# Mutations at the interface of a minibinder and RimM

A phenylalanine on a strand of the target, the bacterial ribosome maturation factor RimM, played a double role at this site. Its backbone paired with a strand of the 64-residue minibinder, and its side chain lay against that binder's only tryptophan. All structures and binding effects described here were computed rather than measured.

Target sequence: MTKYISVGKILNFHGIQGEARVGYSKNQQDFFLSLNKVFVKKDNEYLPLNIISVRPNKNVLIVRFEGINSINDIIPYKGSLLFVEETVVRESLDEDEFLIDELVGLNVYDNDNGDKLGFVIGVSNNGASDLISIKTNSKKVCLVPFVKAIVPVVDIKNKKIMINNLEGLLE

Starting binder: MPRRRARWNELSDEQVRLIVGLFAVLREKGYSPEEISRIVSGILAGLDGTLDELREKVREAIDQ

This is the structural model for those sequences.
């Protein structure tokens, strides 16, 4: 099943020739600028919109879509969320980046002895840092810094992470 | 708009020790996991600096 990820919102028209003012997710301007196609959700369907041009304008993007040539064409889209396929987001990741949805649910193992320690239930991110929330075998929630010295292995394919269980970390 | 990405950072052994020590101190002071998350997240945001900058941020967090 194709998964779609929200990347922006059509806020309003821009001018009379079909351009749209588009809001985007924090820290995602460069990602949005790289896109050639987005989807709008209408009546539980994801409908493609090809991007002809996109340019920044202060805190929004000005976007021209293929086939949308007048203000009358854009008005029905006001308020619509814009999506991309998950694979597009995944392909844009740096080598040290992961989708949060890919991390949630991973099994957690001790890197030294292989014992299962719990599983990932979330990622806490308050604008700058990533802490993995782990539900331990004792049903407690512990926070683990998402750093290579503490989490030396992330294996999305086999649905596991390995951690160096430093004293005090999972307590 | 929800955040979608996590970054897998590389820290020196000394940076790791400082962060783990901070966790231990904050737990001993009785901070909740949510409060610890906010404090540590703010410090990790500045990890492009020197080790001395990290030590000072950790000290400031402990002194709050």
């Amino acid at each position: 099943m194709t998964k779609y990820i929200s990347v922006g919102k059509i806020l309003n028209f821009h001018g009379i020739q079909g351009e749209a003012r588009v809001g985007y997710s924090k820290n995602q301007q460069d990602f949005f600028l790289s896109l050639n196609k987005v989807f709008v959700k209408k009546d539980n369907e994801y409908l493609p919109l090809n991007i002809i041009s996109v340019r920044p304008n202060k805190n929004v993007l000005i976007v021209r879509f293929e086939g949308i040539n007048s203000i009358n064409d854009i008005i029905p889209y006001k308020g619509s969320l814009l999506f991309v396929e998950e694979t597009v987001v995944r392909e844009s990741l740096d080598e040290d980046e992961f989708l949060i949805d890919e991390l949630v649910g991973l099994n957690v193992y001790d890197n030294d002895n292989g014992d299962k320690l719990g599983f990932v239930i979330g990622v806490s991110n308050n604008g700058a840092s990533d802490l993995i929330s782990i539900k331990t075998n004792s049903k407690k929630v512990c926070l683990v810094p998402f750093v290579k010295a503490i989490v030396p292995v992330v294996d999305i394919k086999n649905k596991k992470i390995m951690i160096n269980n430093l004293e005090g970390l999972l307590e | 708009m929800p955040r979608r990405r996590a970054r897998w950072n590389e820290l020196s052994d000394e940076q790791v020790r400082l962060i783990v020590g901070l966790f231990a101190v904050l737990r001993e002071k009785g901070y909740s996991p949510e409060e610890i998350s906010r404090i540590v997240s703010g410090i990790l945001a500045g990890l492009d600096g020197t080790l001395d900058e990290l030590r000072e941020k950790v000290r400031e967090a402990i002194d709050q």

The phenylalanine, target Phe98, formed a backbone hydrogen bond with binder Ala6 and helped to cradle binder Trp8. Binder Arg5 and Arg7 faced an acidic patch, while two helices covered a largely nonpolar surface that included target Leu131, Pro145 and Ile150. Each round began from the best design so far.

## Round 1: R3K

The R3K variant was predicted to be about as good a binder as the starting design, which was retained. In the binder's N-terminal loop, Arg3 had hydrogen-bonded to target Asn125 and rested against Gly127. Lysine formed a salt bridge with target Asp130 instead, apparently an even exchange of polar contacts.

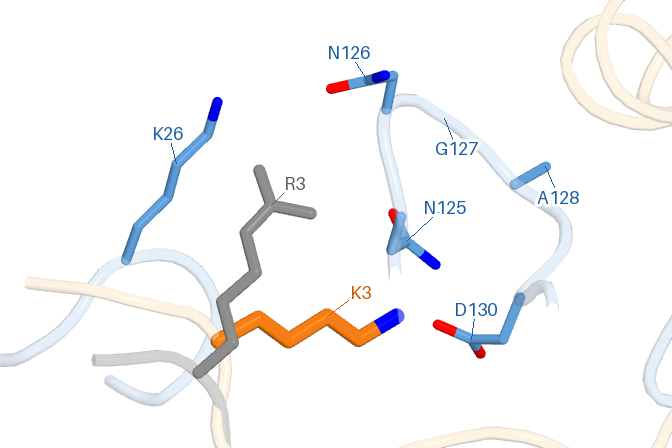
R3K near target Asn125, Gly127 and Asp130, with the old side chain gray, the new one orange and target residues blue. Only one of the repeated predictions is pictured each time, with dashes for its possible hydrogen bonds; the text counts only contacts that most of the models share.

## Round 2: P33L

The P33L variant was predicted to bind better and became the best design so far. Pro33, in the binder's second helix, had only grazed target Leu143, whereas leucine settled against both Val141 and Leu143. Its longer aliphatic side chain probably covered this nonpolar strand surface more fully. Binder Asn9 also gained a hydrogen bond to target Ser129.

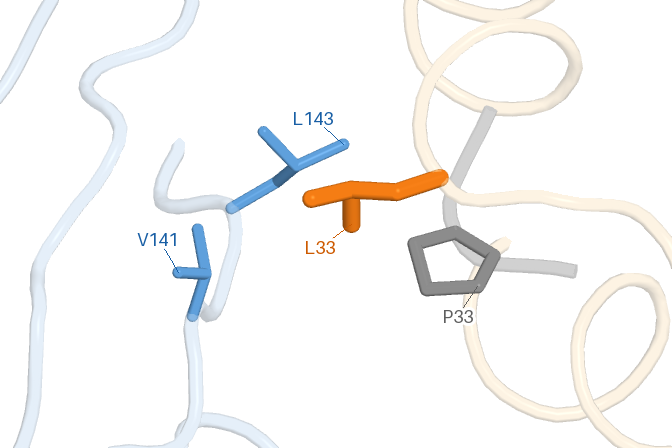
P33L beside target Val141 and Leu143.

## Round 3: F23Y

F23Y left the design a weaker predicted binder and was discarded. Phe23, in the binder's first helix, had contacted target Leu131, Leu143 and Pro145. Tyrosine instead hydrogen-bonded to the Leu143 backbone and leaned on target Leu169, while binder Leu33 and Val40 lost nonpolar contacts. The new hydrogen bond seemingly did not repay the disturbed packing.

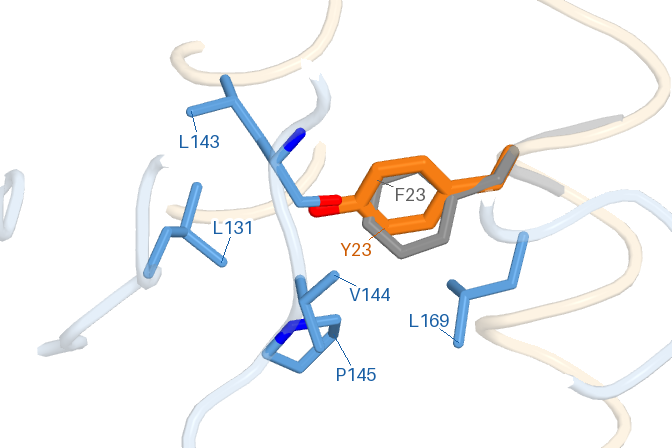
F23Y among target Leu131, Leu143, Pro145 and Leu169, with the old binder laid onto the new pose.

## Round 4: A6K+R7Y

Carrying A6K+R7Y, the modelled complex appeared less stable, and the pair was dropped. Lysine lay against target Asp96 and Glu97 without alanine's backbone bond to Phe98. Tyrosine gave up arginine's salt bridges to target Asp94 and Glu97 and entered the pocket where binder Trp8 had sat. The pose shifted, suggesting that the strand had slipped out of register, though neither mutation was tested alone.

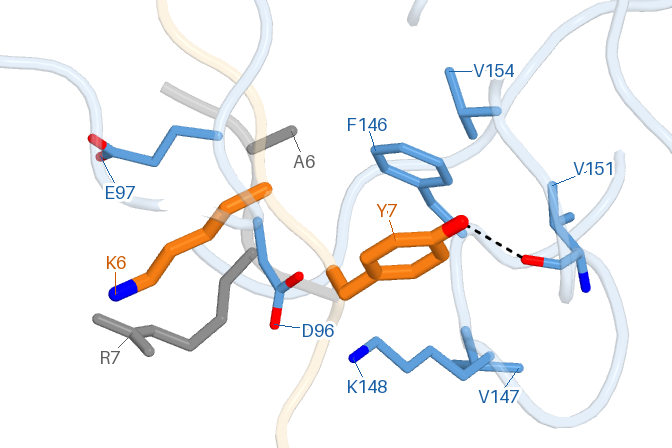
A6K+R7Y near target Asp96, Glu97 and Phe146, with the old binder laid onto the new pose.

## Round 5: R5K+F23Y

With R5K+F23Y, the computed association seemed to deteriorate, and neither mutation was kept. On the binder's strand, lysine preserved arginine's contact with target Leu93 and salt bridge to Glu97, but lost the hydrogen bond to Ser92. Binder Tyr23 again left phenylalanine's nonpolar patch, this time for target Gly168 and Leu169. Because F23Y alone had been unfavorable, the effect of R5K remained unclear.

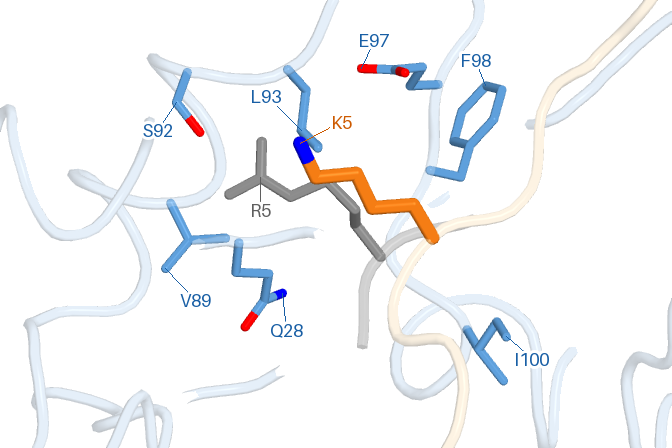
R5K beside target Ser92, Leu93 and Glu97.

## Round 6: R3P

The R3P variant was a better predicted binder than the best design so far and replaced it. Binder Arg3 had by now only brushed target Ile100, whereas proline nestled against Ile5, Val89 and Leu99. Its nonpolar ring plausibly suited this patch and may have stiffened the loop. Neighboring binder Pro2 and Arg4 also gained contacts, with target Gln28 and Ile100 respectively.

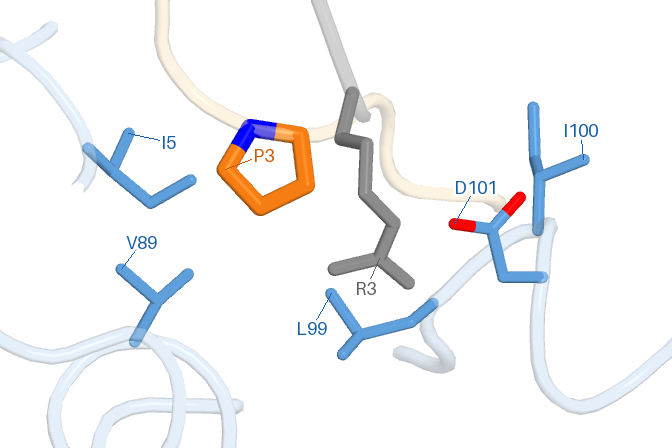
R3P among target Ile5, Val89, Leu99 and Ile100.

## Round 7: P2T

The P2T variant was predicted to bind about as well and was not adopted. Threonine kept the loop proline's contact with target Gln28 and added a hydrogen bond to Ser25. Binder Pro3, however, parted from target Leu99, which may have cancelled any gain.

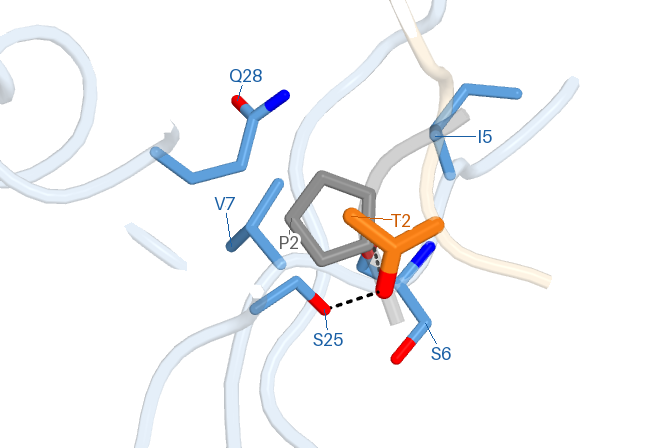
P2T near target Ser25 and Gln28.

## Round 8: P3V+L33F

P3V+L33F left the design a far weaker predicted binder and was rejected. Valine retained target Ile5 and Val89, lost Leu99 and made a backbone hydrogen bond to Gln28, which binder Pro2 no longer touched. Phenylalanine met target Val141 and Leu143, as leucine had. These modest changes did not explain so large a decline, although a looser loop or crowding by the ring could have contributed.

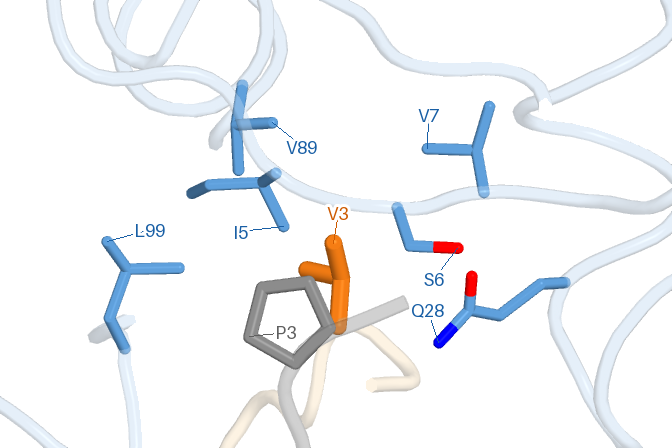
P3V among target Ile5, Gln28, Val89 and Leu99.

## Round 9: V16A

Carrying V16A, the modelled complex appeared about as stable as before, so valine stayed. Both side chains reached target Ile150 from the binder's first helix, and binder Val20 gained contact with target Gly168. A methyl group was apparently enough at this nonpolar spot.

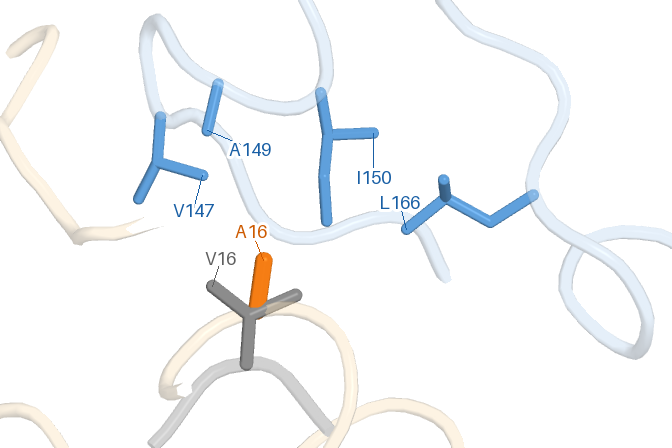
V16A near target Ala149, Ile150 and Leu166.

## Round 10: M1S+A24R

With M1S+A24R, the computed association seemed to improve, and both mutations were carried forward. At the binder's N-terminus, serine only skimmed the target, much as methionine had. In the first helix, Ala24 had lacked a steady partner, but arginine reached target Glu171 to form a salt bridge. This charge pairing was the likelier source of the gain, though no variant isolated it.

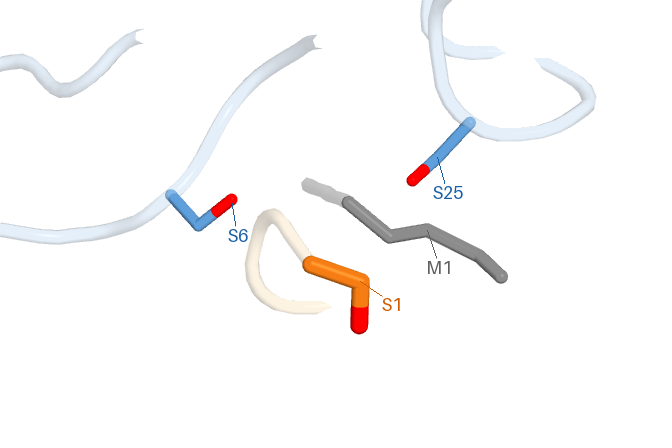
M1S beside target Ser6 and Ser25.

## Round 11: W8Y+R24F

The W8Y+R24F variant was a worse predicted binder than the best design so far and was set aside. Tyrosine kept tryptophan's hydrogen bonds and much of its pocket, but the smaller ring no longer reached target Pro152, Val153 or Val154. Phenylalanine forfeited arginine's salt bridge to target Glu171 and found no lasting contact. Either loss could have mattered.

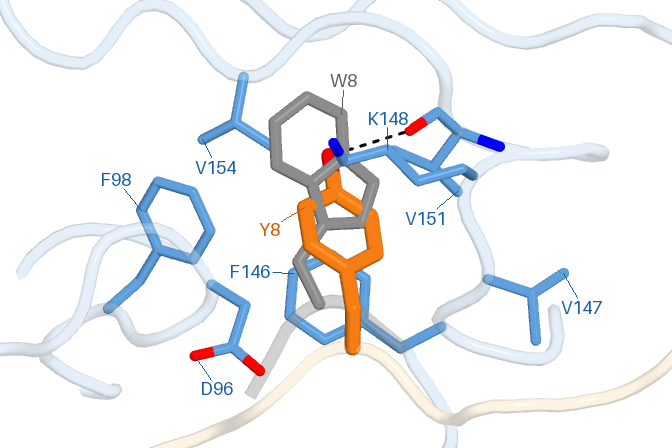
W8Y among target Phe98, Phe146, Val151 and Val154.

## Round 12: V20A+R27M

The V20A+R27M variant was predicted to bind far worse and was discarded. Binder Val20 had rested on target Gly168 and Leu169, while binder Arg27 had bonded to the Gly168 backbone and paired with Glu171. The short alanine and uncharged methionine made only glancing contacts. Together they probably loosened the first helix's hold on the target's C-terminal loop.

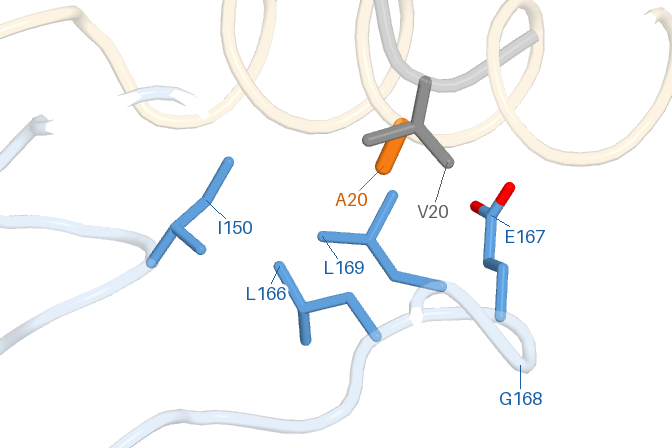
V20A near target Leu166, Glu167, Gly168 and Leu169.

## Round 13: R4I

R4I left predicted binding about equally good and was not adopted in this round. Isoleucine preserved the binder loop's backbone hydrogen bond to target Ile100, but traded arginine's packing there for target Ile5, Gln28, Phe31 and Val89. Binder Pro2 and Pro3 changed partners as well, so the loop seemed to redistribute its contacts without net benefit.

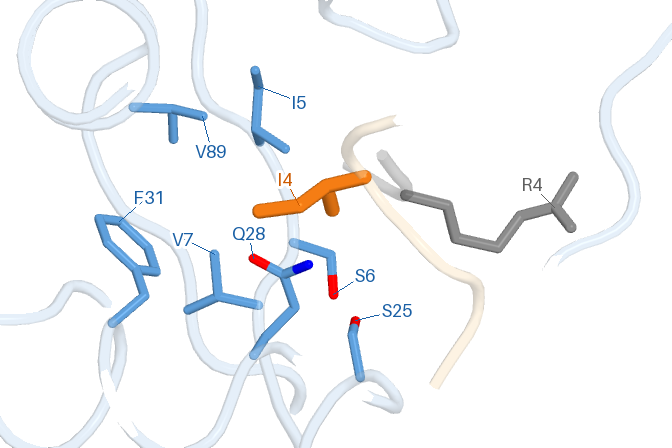
R4I among target Ile5, Gln28, Phe31 and Val89.

## Round 14: P3W+R4Q

Carrying P3W+R4Q, the modelled complex appeared about as stable as the best design so far, which was retained. Tryptophan kept proline's contact with target Ile5, left Val89 and spread over Glu86, Arg90 and Leu99. Glutamine held the backbone bond to target Ile100 but lost arginine's packing against it. The broad ring may have offset losses elsewhere in the loop.

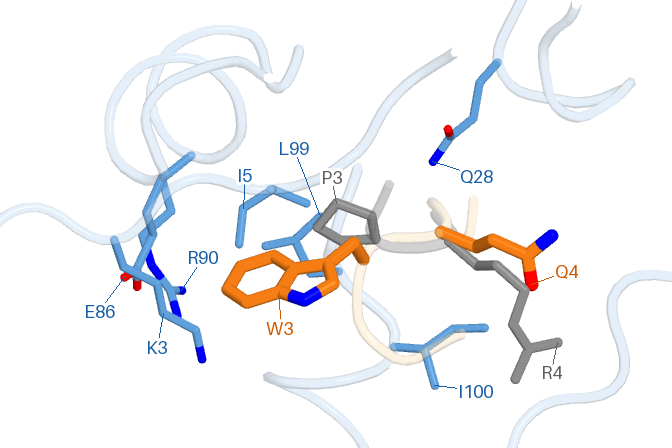
P3W+R4Q near target Ile5, Glu86, Arg90, Leu99 and Ile100.

## Round 15: R7H+S37Y

With R7H+S37Y, the computed association seemed to weaken, and the pair was dropped. Histidine, shorter than arginine and mostly neutral, lost the strand's salt bridges to target Asp94 and Glu97. In the second helix, tyrosine lay against target Ser124 and Leu131, which serine had scarcely reached. Binder Arg27 also lost its salt bridge to target Glu171, so lost charge pairing plausibly outweighed the added packing.

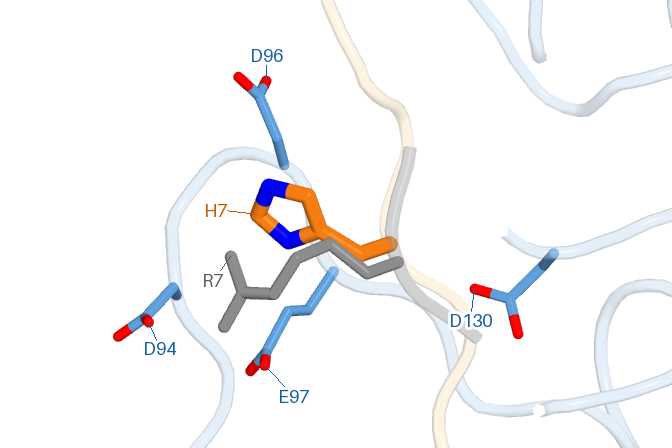
R7H beside target Asp94, Asp96, Glu97 and Asp130.

## Round 16: R4I+F23I

The R4I+F23I variant was a better predicted binder and became the best design so far. Binder Ile4 again exchanged arginine's packing against target Ile100 for Ile5, Gln28 and Val89, keeping the backbone bond. Binder Ile23 retained target Pro145 but gave up Leu131 and Leu143, and binder Arg27 added packing against target Glu171.

R4I alone had been neutral on the same background, which pointed to F23I, by itself or in concert with R4I. The contacts did not show why, although a smaller nonpolar side chain may have let the helix sit more comfortably.

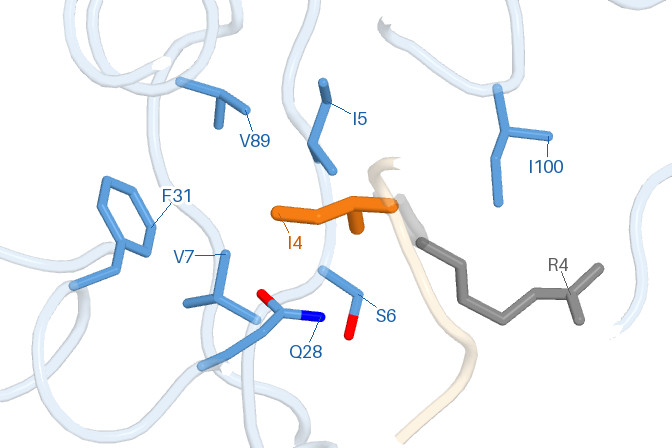
R4I among target Ile5, Gln28, Val89 and Ile100.

## Round 17: L11K+L33Y

The L11K+L33Y variant was predicted to bind worse and was rejected. In the loop after the binder's strand, lysine still touched target Val147, but brought a charge to a nonpolar contact. Tyrosine kept leucine's contact with target Val141 and lost Leu143. Either polar group may have been a poor match, despite new contacts from the binder's helices to target Pro145 and Leu143.

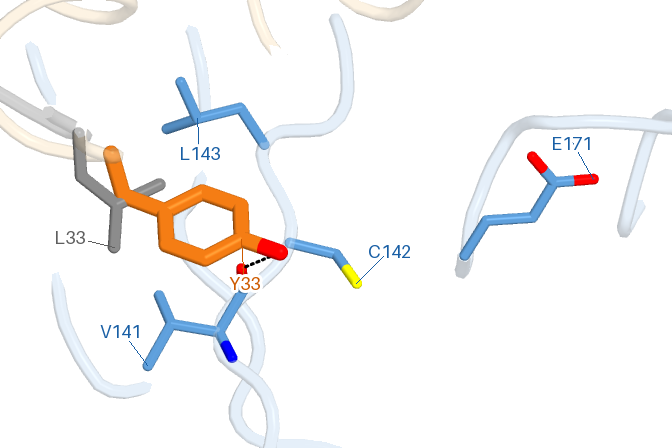
L33Y near target Val141 and Leu143.

## Round 18: L11Y+V40A

L11Y+V40A left the design a weaker predicted binder and was not kept. Tyrosine met target Val147 as leucine had, but alanine in the second helix hardly reached valine's partner, target Leu131. Binder Arg24 and Arg27 also lost their salt bridges to target Glu171. The helices may have been less well seated, though neither mutation could be singled out.

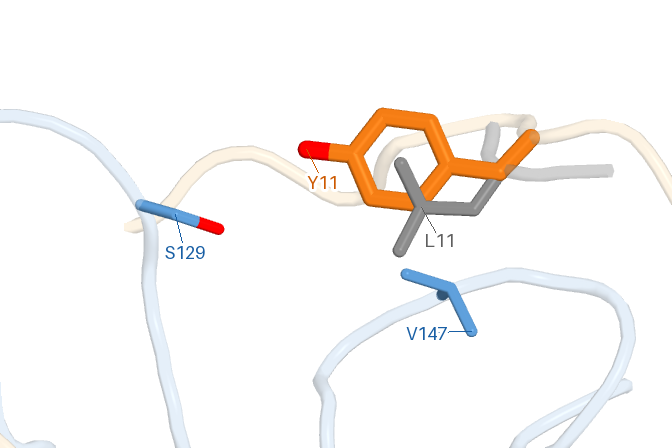
L11Y beside target Ser129 and Val147.

## The final design

The best design overall came from round 16 and carried M1S+R3P+R4I+F23I+A24R+P33L. It was predicted to bind far better than the starting design, and its interface was modelled with confidence.

Final binder: SPPIRARWNELSDEQVRLIVGLIRVLREKGYSLEEISRIVSGILAGLDGTLDELREKVREAIDQ

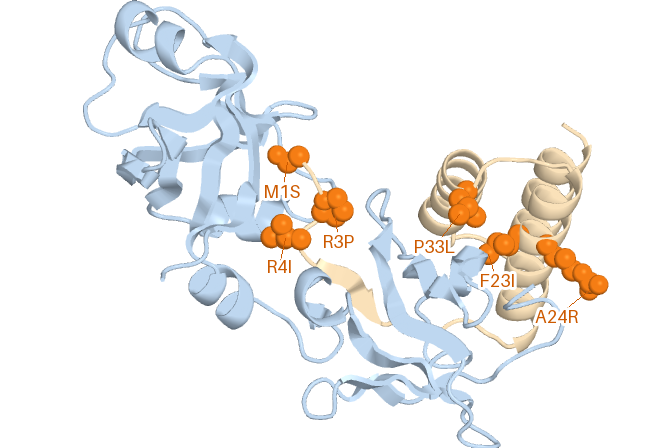
The final complex, with the target pale blue, the binder pale orange and side chains that differ from the start as orange spheres.

## What the predictions favored

The predictions favored a binder whose backbone paired with the target, from binder Ile4, Ala6, Trp8 and Asn9 to target Ile100, Phe98, Asp96 and the loop around Phe146. Binder Trp8 filled the adjoining pocket, while Arg5 and Arg7 matched the acidic patch formed by target Asp94 and Glu97. Long, positive side chains also suited binder positions 24 and 27, opposite target Glu171.

Elsewhere, the favored design used medium-sized aliphatic side chains. Binder Leu33 against target Val141 and Leu143 had the most direct support, joined by binder Val20, Ile23 and Val40 against target Leu169, Pro145 and Leu131, and binder Leu11 against target Val147. Proline was preferred to arginine at binder position 3, although the N-terminal loop tolerated several alternatives, and position 16 accepted alanine.

The clearest thing to avoid was tyrosine at binder position 23. On evidence from paired mutations only, the predictions also disfavored disturbing the strand's register, removing the charge at binder positions 7, 24 or 27, shrinking Trp8, Val20 or Val40, and placing an aromatic ring at position 33.